# A minibinder against a bacterial PadR family transcriptional regulator

Target sequence: MATIDLIVLGMLKRESLSAYDIQKLVEYRNISKWVKISTPSIYKKVIQLEEKGLITSRTEKDRKMPEKAVYTLTDEGKEEFEKL

Starting binder sequence: SSKKIIAKLDKKLEKLKPKAEKLAKEIKNGNGSGKTYKEYKEVQDEYIHAKIARFIYEYLAEDDQ

Here is the predicted structure of the unmutated complex.
């Protein structure tokens, strides 16, 4: 069962997010009470999903922060989310 | 719509919870077999997936408010 895929794709269906943003949402919404999700697994998952073409990234600059990748769900990613 | 999907997930959860509880009770009472443990694992995985899916569709519905 691809529970992490469901979470990442679902959150990105609402808005574009960085891996850090996804991590903070997982923590804020207390999803770990239902499933064990580690911070490294979120970072590995976004890399894997981008390699599959399910999400895409762009570099976003913040004047006070290092450059970060912001991920967006592709049409293929939307279709994959609906299967899950 | 998200509300329709959430309603379907709630019905699924209503069916899964007592099934998981029955299997857990069988295992606790020493009546379980290897098939019972496998079925329990499958029901629990399905339950967790449905709980997460429900959360995600509620999360998506927040954007509509």
């Amino acid at each position: 069962m691809a529970t992490i895929d469901l979470i990442v794709l679902g959150m990105l269906k609402r808005e574009s997010l960085s891996a850090y943003d996804i991590q903070k949402l997982v923590e804020y919404r207390n999803i770990s009470k239902w499933v064990k999700i580690s911070t490294p697994s979120i970072y590995k998952k976004v890399i894997q999903l981008e390699e599959k073409g399910l999400i895409t990234s762009r570099t976003e600059k913040d004047r006070k922060m290092p450059e970060k990748a912001v991920y967006t769900l592709t049409d293929e990613g939307k279709e994959e989310f609906e299967k899950l | 719509s998200s509300k329709k999907i959430i309603a379907k997930l709630d019905k699924k959860l209503e069916k899964l919870k007592p099934k998981a509880e029955k299997l857990a009770k069988e295992i606790k009472n020493g009546n379980g077999s290897g098939k019972t443990y496998k079925e329990y694992k499958e029901v629990q995985d399905e339950y967790i997936h449905a709980k997460i899916a429900r959360f995600i569709y509620e999360y998506l519905a927040e954007d509509d408010q």

All structures and binding outcomes here were computed, and none was checked by experiment.

## The second binder helix

Trial 1 made D45T/E46D, and the predicted effect was neutral. The binder's Asp45 had only grazed the target's Met1, while Glu46, Thr45 and Asp46 made no lasting contact, so there was probably little to lose. The starting design was retained.

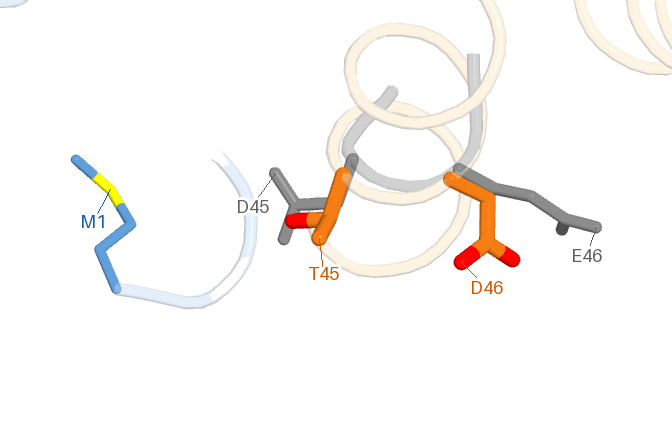
D45T/E46D near target Met1, with old side chains in gray, new ones in orange and target residues in blue. These views use one predicted model apiece and draw its polar contacts as dashes; the text goes by what most predictions agree on, which may be fewer bonds.

With K51S/I52E/F55Y/Y57M in trial 2, the binder's predicted hold loosened sharply, and no reliable bound arrangement emerged. The original residues had covered the target's Trp34, Ile31 and Phe81, with Ile52 also reaching Thr3, Leu6 and Ile7. A charge at position 52 plausibly clashed with that greasy surface, though the substitutions were not separated.

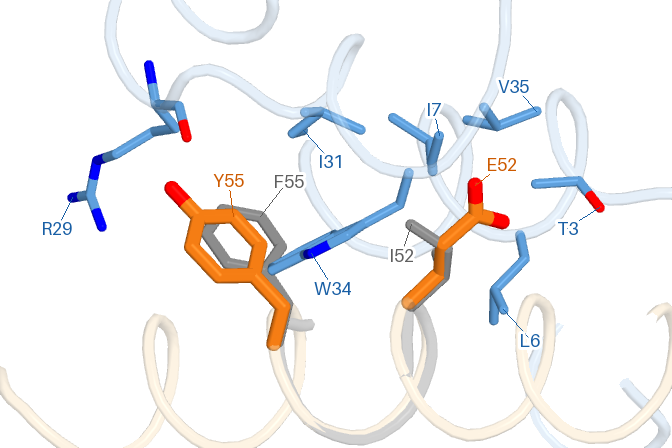
I52E/F55Y laid onto the earlier design's pose, near target Leu6, Ile7, Ile31 and Trp34.

Trial 3's H49Y/I52R/Y57A/E62N variant was predicted to bind far less avidly, and its placement was uncertain. It put the opposite charge at position 52. It also replaced His49, which had hydrogen-bonded to the backbone of target Leu84, and Glu62, which had formed salt bridges with target Arg14 and Arg29. Any of these could have mattered.

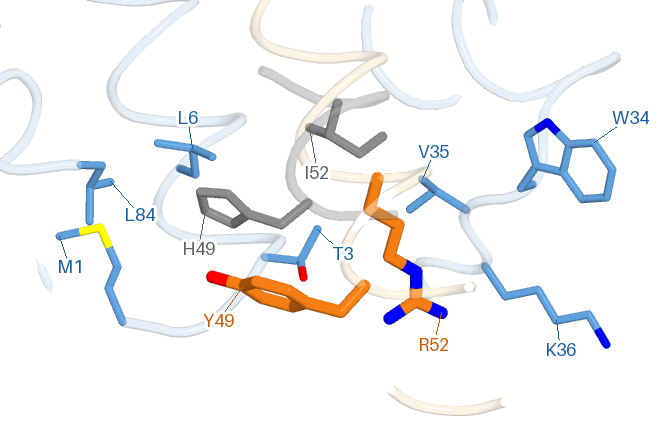
I52R/H49Y near target Thr3, Leu6, Trp34 and Leu84.

With D45Q/I48K/H49D/E62R in place in trial 4, predicted binding was much weaker, again without a trustworthy complex. Asp45 and Ile48 had made only marginal contact. Likelier causes were the loss of His49 and the placement of a positive residue where Glu62 had faced the target's arginines.

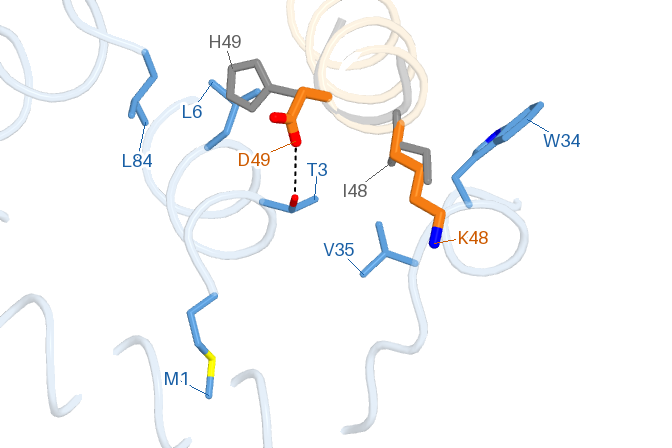
H49D/I48K near target Thr3, Trp34, Val35 and Leu84.

Introducing D45V/Y59V in trial 5 greatly loosened the predicted grip and left the binding mode unresolved. Tyr59 had lain against the target's Met11, Arg14, Leu25 and Arg29, with its backbone hydrogen-bonded to Arg14. Since position 45 had tolerated threonine, the likelier problem was that valine could not fill the ring's space.

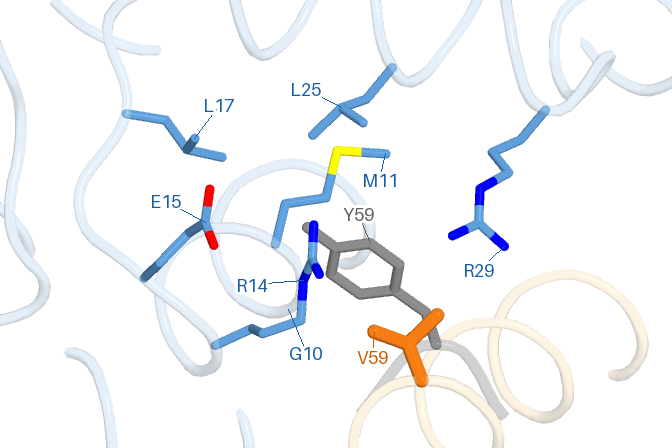
Y59V near target Met11, Arg14, Leu25 and Arg29.

## The Ile31 patch and its flanks

Trial 6 made F55L, a predicted improvement. Phe55 had touched the target's Arg29, Ile31 and Trp34, whereas Leu55 kept only Ile31. However, the binder's Tyr47 and Ile48 now rested on Trp34, and His49 gained a hydrogen bond to target Thr3. The smaller side chain may have let the helix seat better. This became the best design so far.

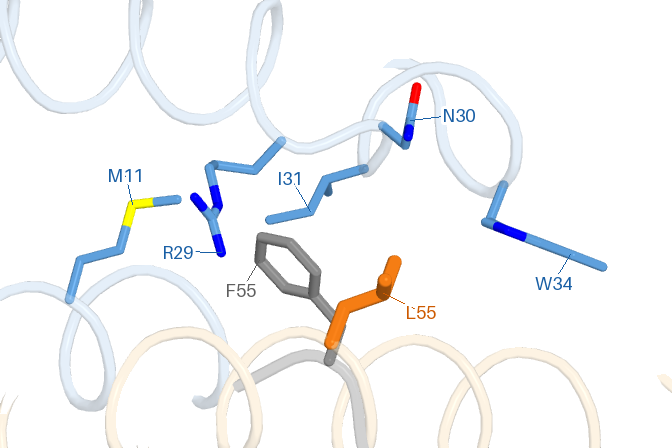
F55L near target Arg29, Ile31 and Trp34.

With H49L/E62L in trial 7, the modelled hold slackened greatly. Leu49 still met the target's Leu6 but could not reproduce histidine's hydrogen bonds to Thr3 and Leu84. Leu62 merely brushed the arginines that glutamate had paired with, and Tyr47 and Ile48 left Trp34. Nonpolar side chains appeared unsuitable at one or both sites.

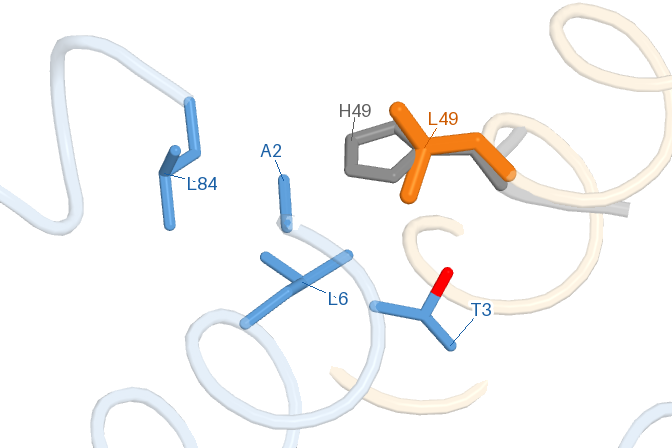
H49L near target Thr3, Leu6 and Leu84.

Trial 8's E58Q/Y59F variant was expected to bind less avidly than the best design so far. Position 58 stayed off the target. Phe59 preserved the ring's packing but lost the hydrogen bond to target Glu15, and Glu62 lost its salt bridge to Arg14. The missing hydroxyl may have unsettled this polar edge.

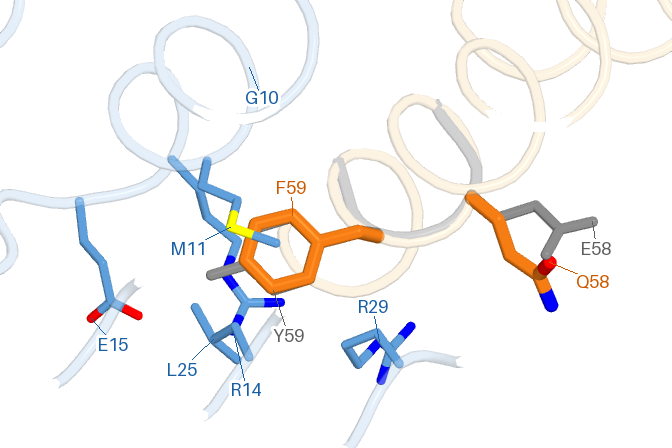
Y59F/E58Q near target Met11, Arg14, Glu15 and Arg29.

With I56L/E62K in trial 9, predicted binding was far weaker, and the binder could not be placed reliably. Ile56 had fitted among the target's Ile7, Gly10, Met11 and Phe81. Leucine's different branching may have fitted poorly, but repulsion between Lys62 and the target's arginines could equally explain the result.

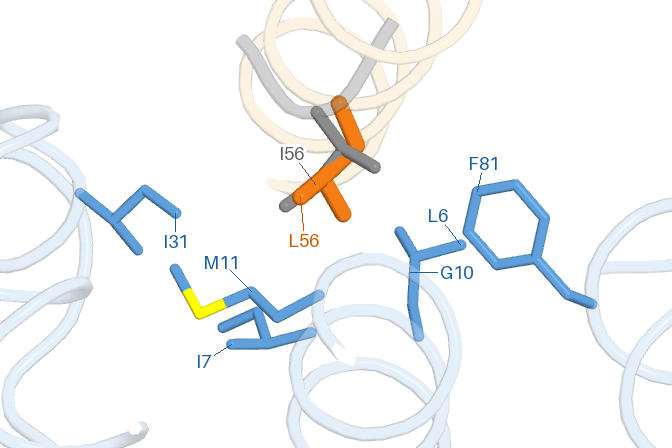
I56L near target Ile7, Gly10, Met11 and Phe81.

Adding I52T/E62W in trial 10 cost much of the predicted grip. Thr52 stayed near the target's Thr3 and Ile7 and touched Leu6, but gave up Trp34 and Val35. Trp62 found no stable partner in place of the salt bridges, and His49 lost Thr3 and Leu6. The pair added polarity at a greasy site and removed it at a charged one, and either could have hurt.

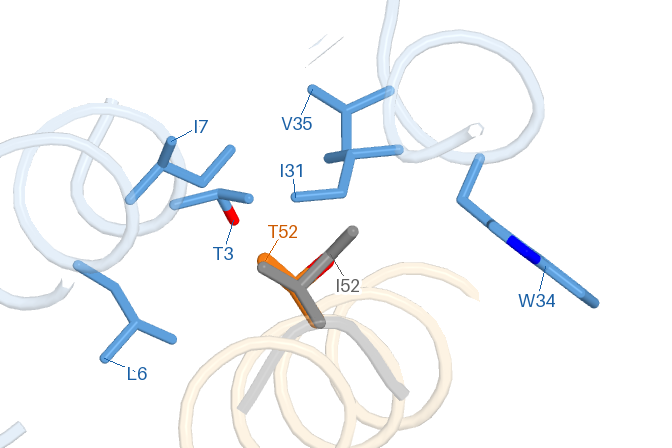
I52T near target Thr3, Leu6, Ile7, Trp34 and Val35.

## Around the target's Trp34

Trial 11 made K51Y, and the prediction was worse. Tyr51 leaned on the target's Trp34 as lysine had, but the binder's Tyr47 and Ile48 lost contact with that ring. In this setting, tyrosine seemed to displace its neighbours without finding new partners.

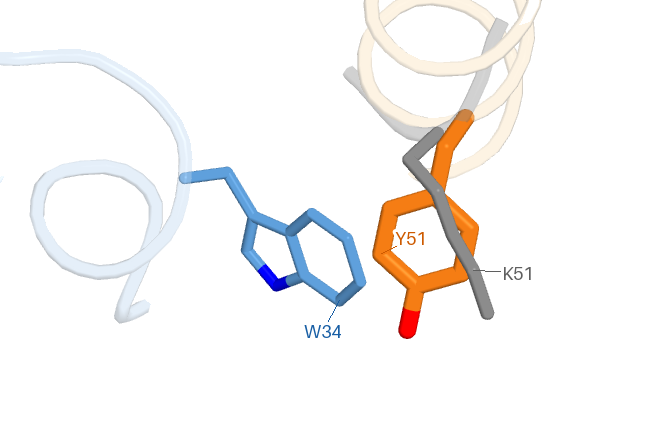
K51Y beside target Trp34.

With L55I in trial 12, the predicted hold tightened. Both side chains sat against the target's Ile31, so the contacts did not explain the gain, although isoleucine's shape may have fitted more closely. Ile55 was carried forward.

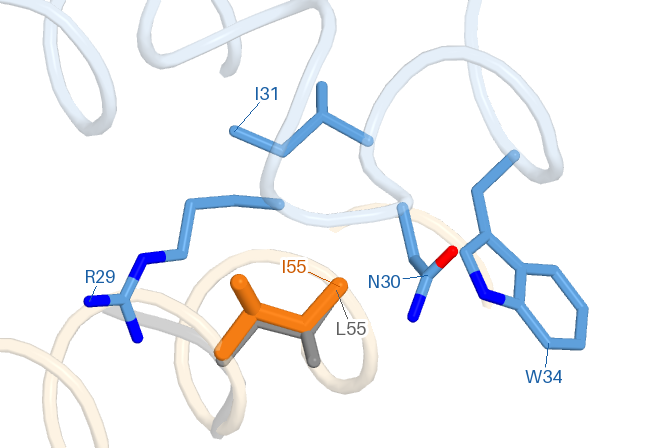
L55I near target Arg29, Ile31 and Trp34.

Trial 13's I5R/K8R/Y47F/D63G variant was predicted to bind more avidly than the best design so far. Positions 5 and 8, on the binder's first helix, remained clear of the target. Phe47 kept tyrosine's contact with target Trp34, while Gly63 gave up most of aspartate's contact with Arg14. No single cause was evident, and all four substitutions were kept.

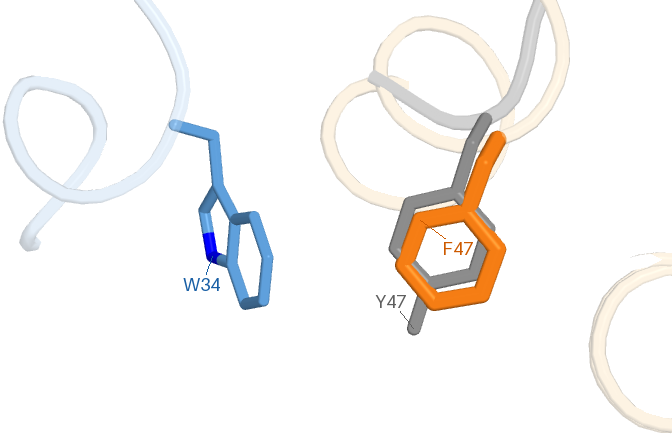
Y47F beside target Trp34.

With A20L/I52A in trial 14, predicted binding was stronger. Position 20 made no steady contact before or after. Ile52 had spanned the target's surface from Thr3 to Val35, whereas Ala52 touched only Ile7. Meanwhile, the binder's Ala53 and Ile56 reached Leu6 and His49 settled against Thr3, suggesting that a small nonpolar residue let the helix approach more closely. Ile48 lost Trp34 and Tyr59 lost its bond to Glu15, so neither contact seemed essential. Both substitutions were kept.

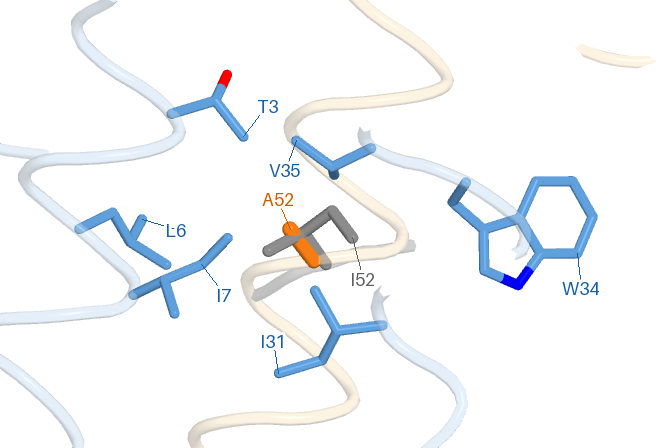
I52A near target Leu6, Ile7, Ile31 and Trp34.

Introducing I48A/K51Y in trial 15 improved the modelled grip. Ala48 retained the contact with target Val35. Where Lys51 had touched only Trp34, Tyr51 also lay against Ile31 and Lys33 and hydrogen-bonded to the backbone of Asn30. The binder's Lys17 reached Trp34 and Ile55 reached Arg29, though His49 packed less against Thr3. K51Y had fared worse in trial 11, so the smaller residues now at 48 and 52 may have made room for it. The pair was carried forward.

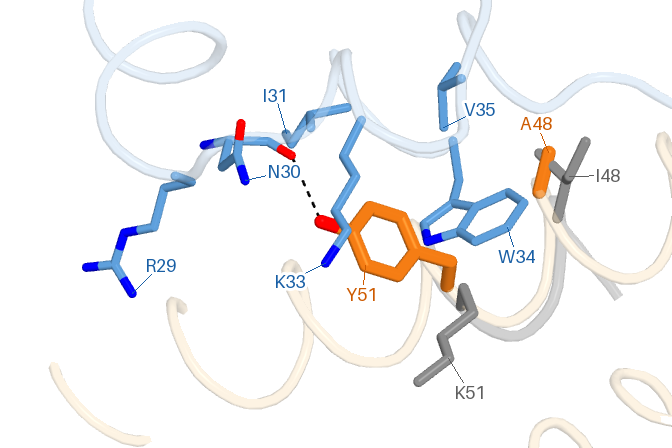
K51Y/I48A near target Asn30, Ile31, Lys33, Trp34 and Val35.

## The interface centre and its periphery

Trial 16 made Y51H/I56R, and the prediction was far worse, with no dependable complex. Histidine offered less reach than Tyr51 had toward the target's Asn30 and Lys33. Probably more serious, arginine brought a long, charged side chain to where Ile56 had nestled among target Leu6, Ile7, Gly10, Met11 and Phe81.

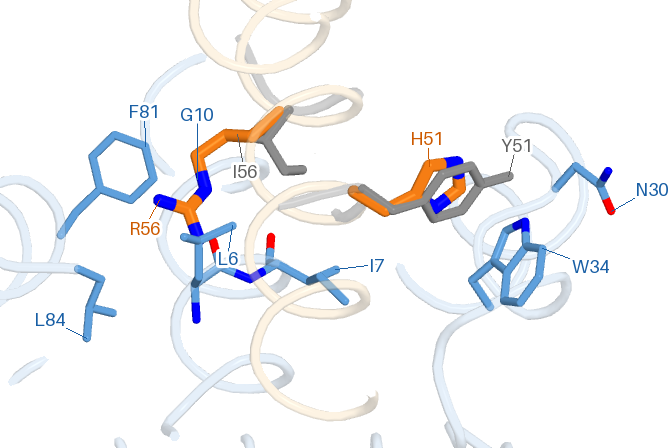
I56R/Y51H laid onto the earlier design's pose, near target Leu6, Ile7, Trp34 and Phe81.

With E26L in trial 17, the predicted hold was essentially unchanged. Neither residue at this position on the binder's first helix engaged the target, which probably explained the indifference. Glu26 was retained.

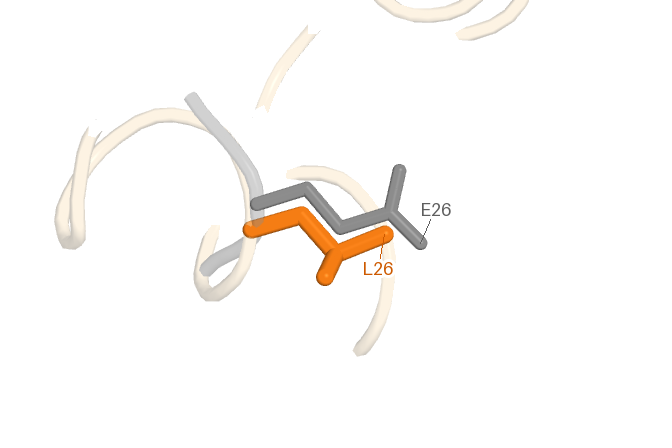
E26L, with no target residue close enough to be drawn.

Trial 18's K4R/K17A/E46L/D64E variant was expected to bind about as well as the best design so far and was not adopted. Positions 4 and 64 stayed off the target, and Leu46 touched target Met1 as glutamate had. Ala17 lost lysine's contact with Trp34, which therefore appeared dispensable.

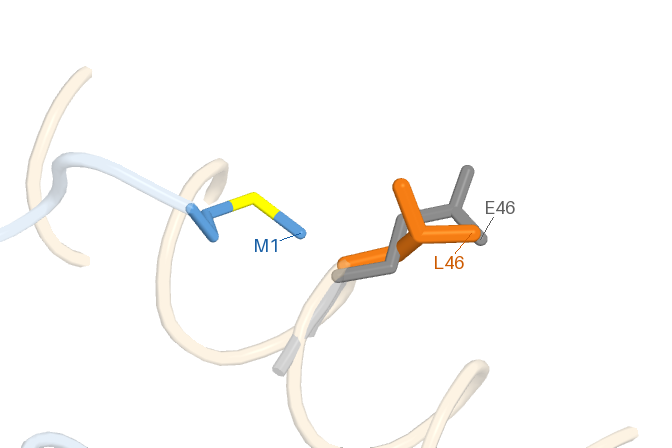
E46L beside target Met1.

With L20A/F47Y/I55L/Y59A in trial 19, predicted binding was far weaker. Leu20 had by then joined Phe47 against the target's Trp34, and neither replacement held that contact. Leu55 kept Ile31 but lost Arg29. Ala59 gave up tyrosine's packing and only skimmed Arg29, plausibly the largest loss. New contacts, including a salt bridge from the binder's Asp64 to Arg14, did not compensate.

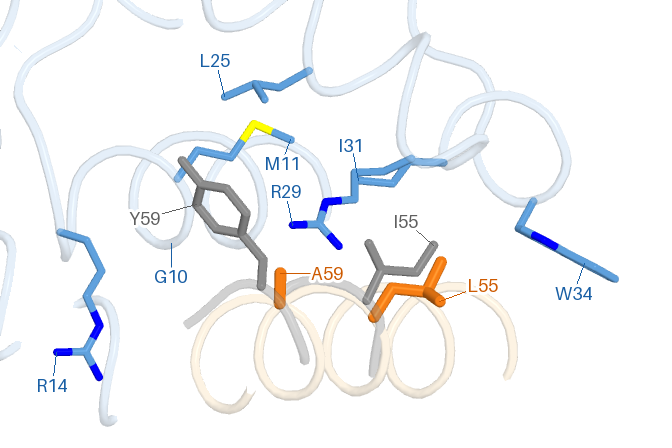
Y59A/I55L near target Met11, Arg14, Leu25, Arg29 and Ile31.

## The complex as a whole

The best design overall came from trial 15 and carried I5R/K8R/A20L/Y47F/I48A/K51Y/I52A/F55I/D63G. It was predicted to bind far better than the starting design, with a confidently modelled interface.

Final binder sequence: SSKKRIARLDKKLEKLKPKLEKLAKEIKNGNGSGKTYKEYKEVQDEFAHAYAARIIYEYLAEGDQ

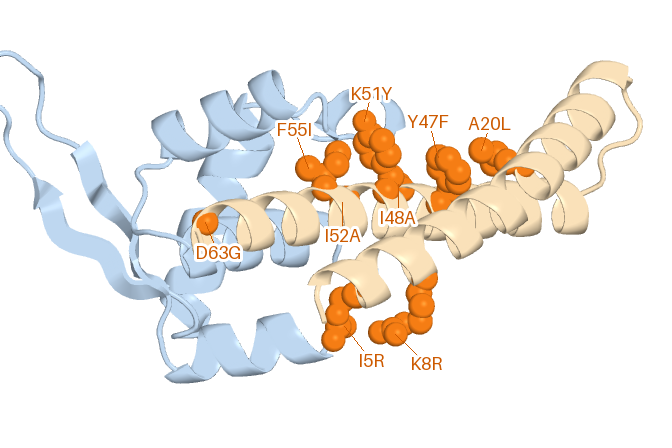
The final complex, with the target in pale blue, the binder in pale orange and side chains that differ from the start as orange spheres.

## What the target wants from a binder

The predictions favored a helix with compact nonpolar side chains along the target's Leu6, Ile7, Met11, Ile31 and Phe81. Binder Ile56 occupied the centre, with Tyr57 and Leu60 against Phe81. At position 55, isoleucine beat leucine, which beat phenylalanine. Alanines at 48 and 52 suited the best design, although neither was tested alone.

Larger side chains belonged around the edges. Binder Leu20, Phe47 and Tyr51 surrounded the target's Trp34, but Tyr51 appeared to pay off only once its neighbours were small. Position 59 favored a large ring, preferably tyrosine, against target Met11, Arg14, Leu25 and Arg29.

Polar residues anchored the two ends: binder His49 hydrogen-bonded to target Thr3 and the Leu84 backbone, and Glu62 paired with Arg14 and Arg29. Every variant that replaced either was predicted to be far worse, though always alongside other substitutions. With the same caveat, the predictions argued against charged or polar residues at 52, arginine at 56 and small residues at 59.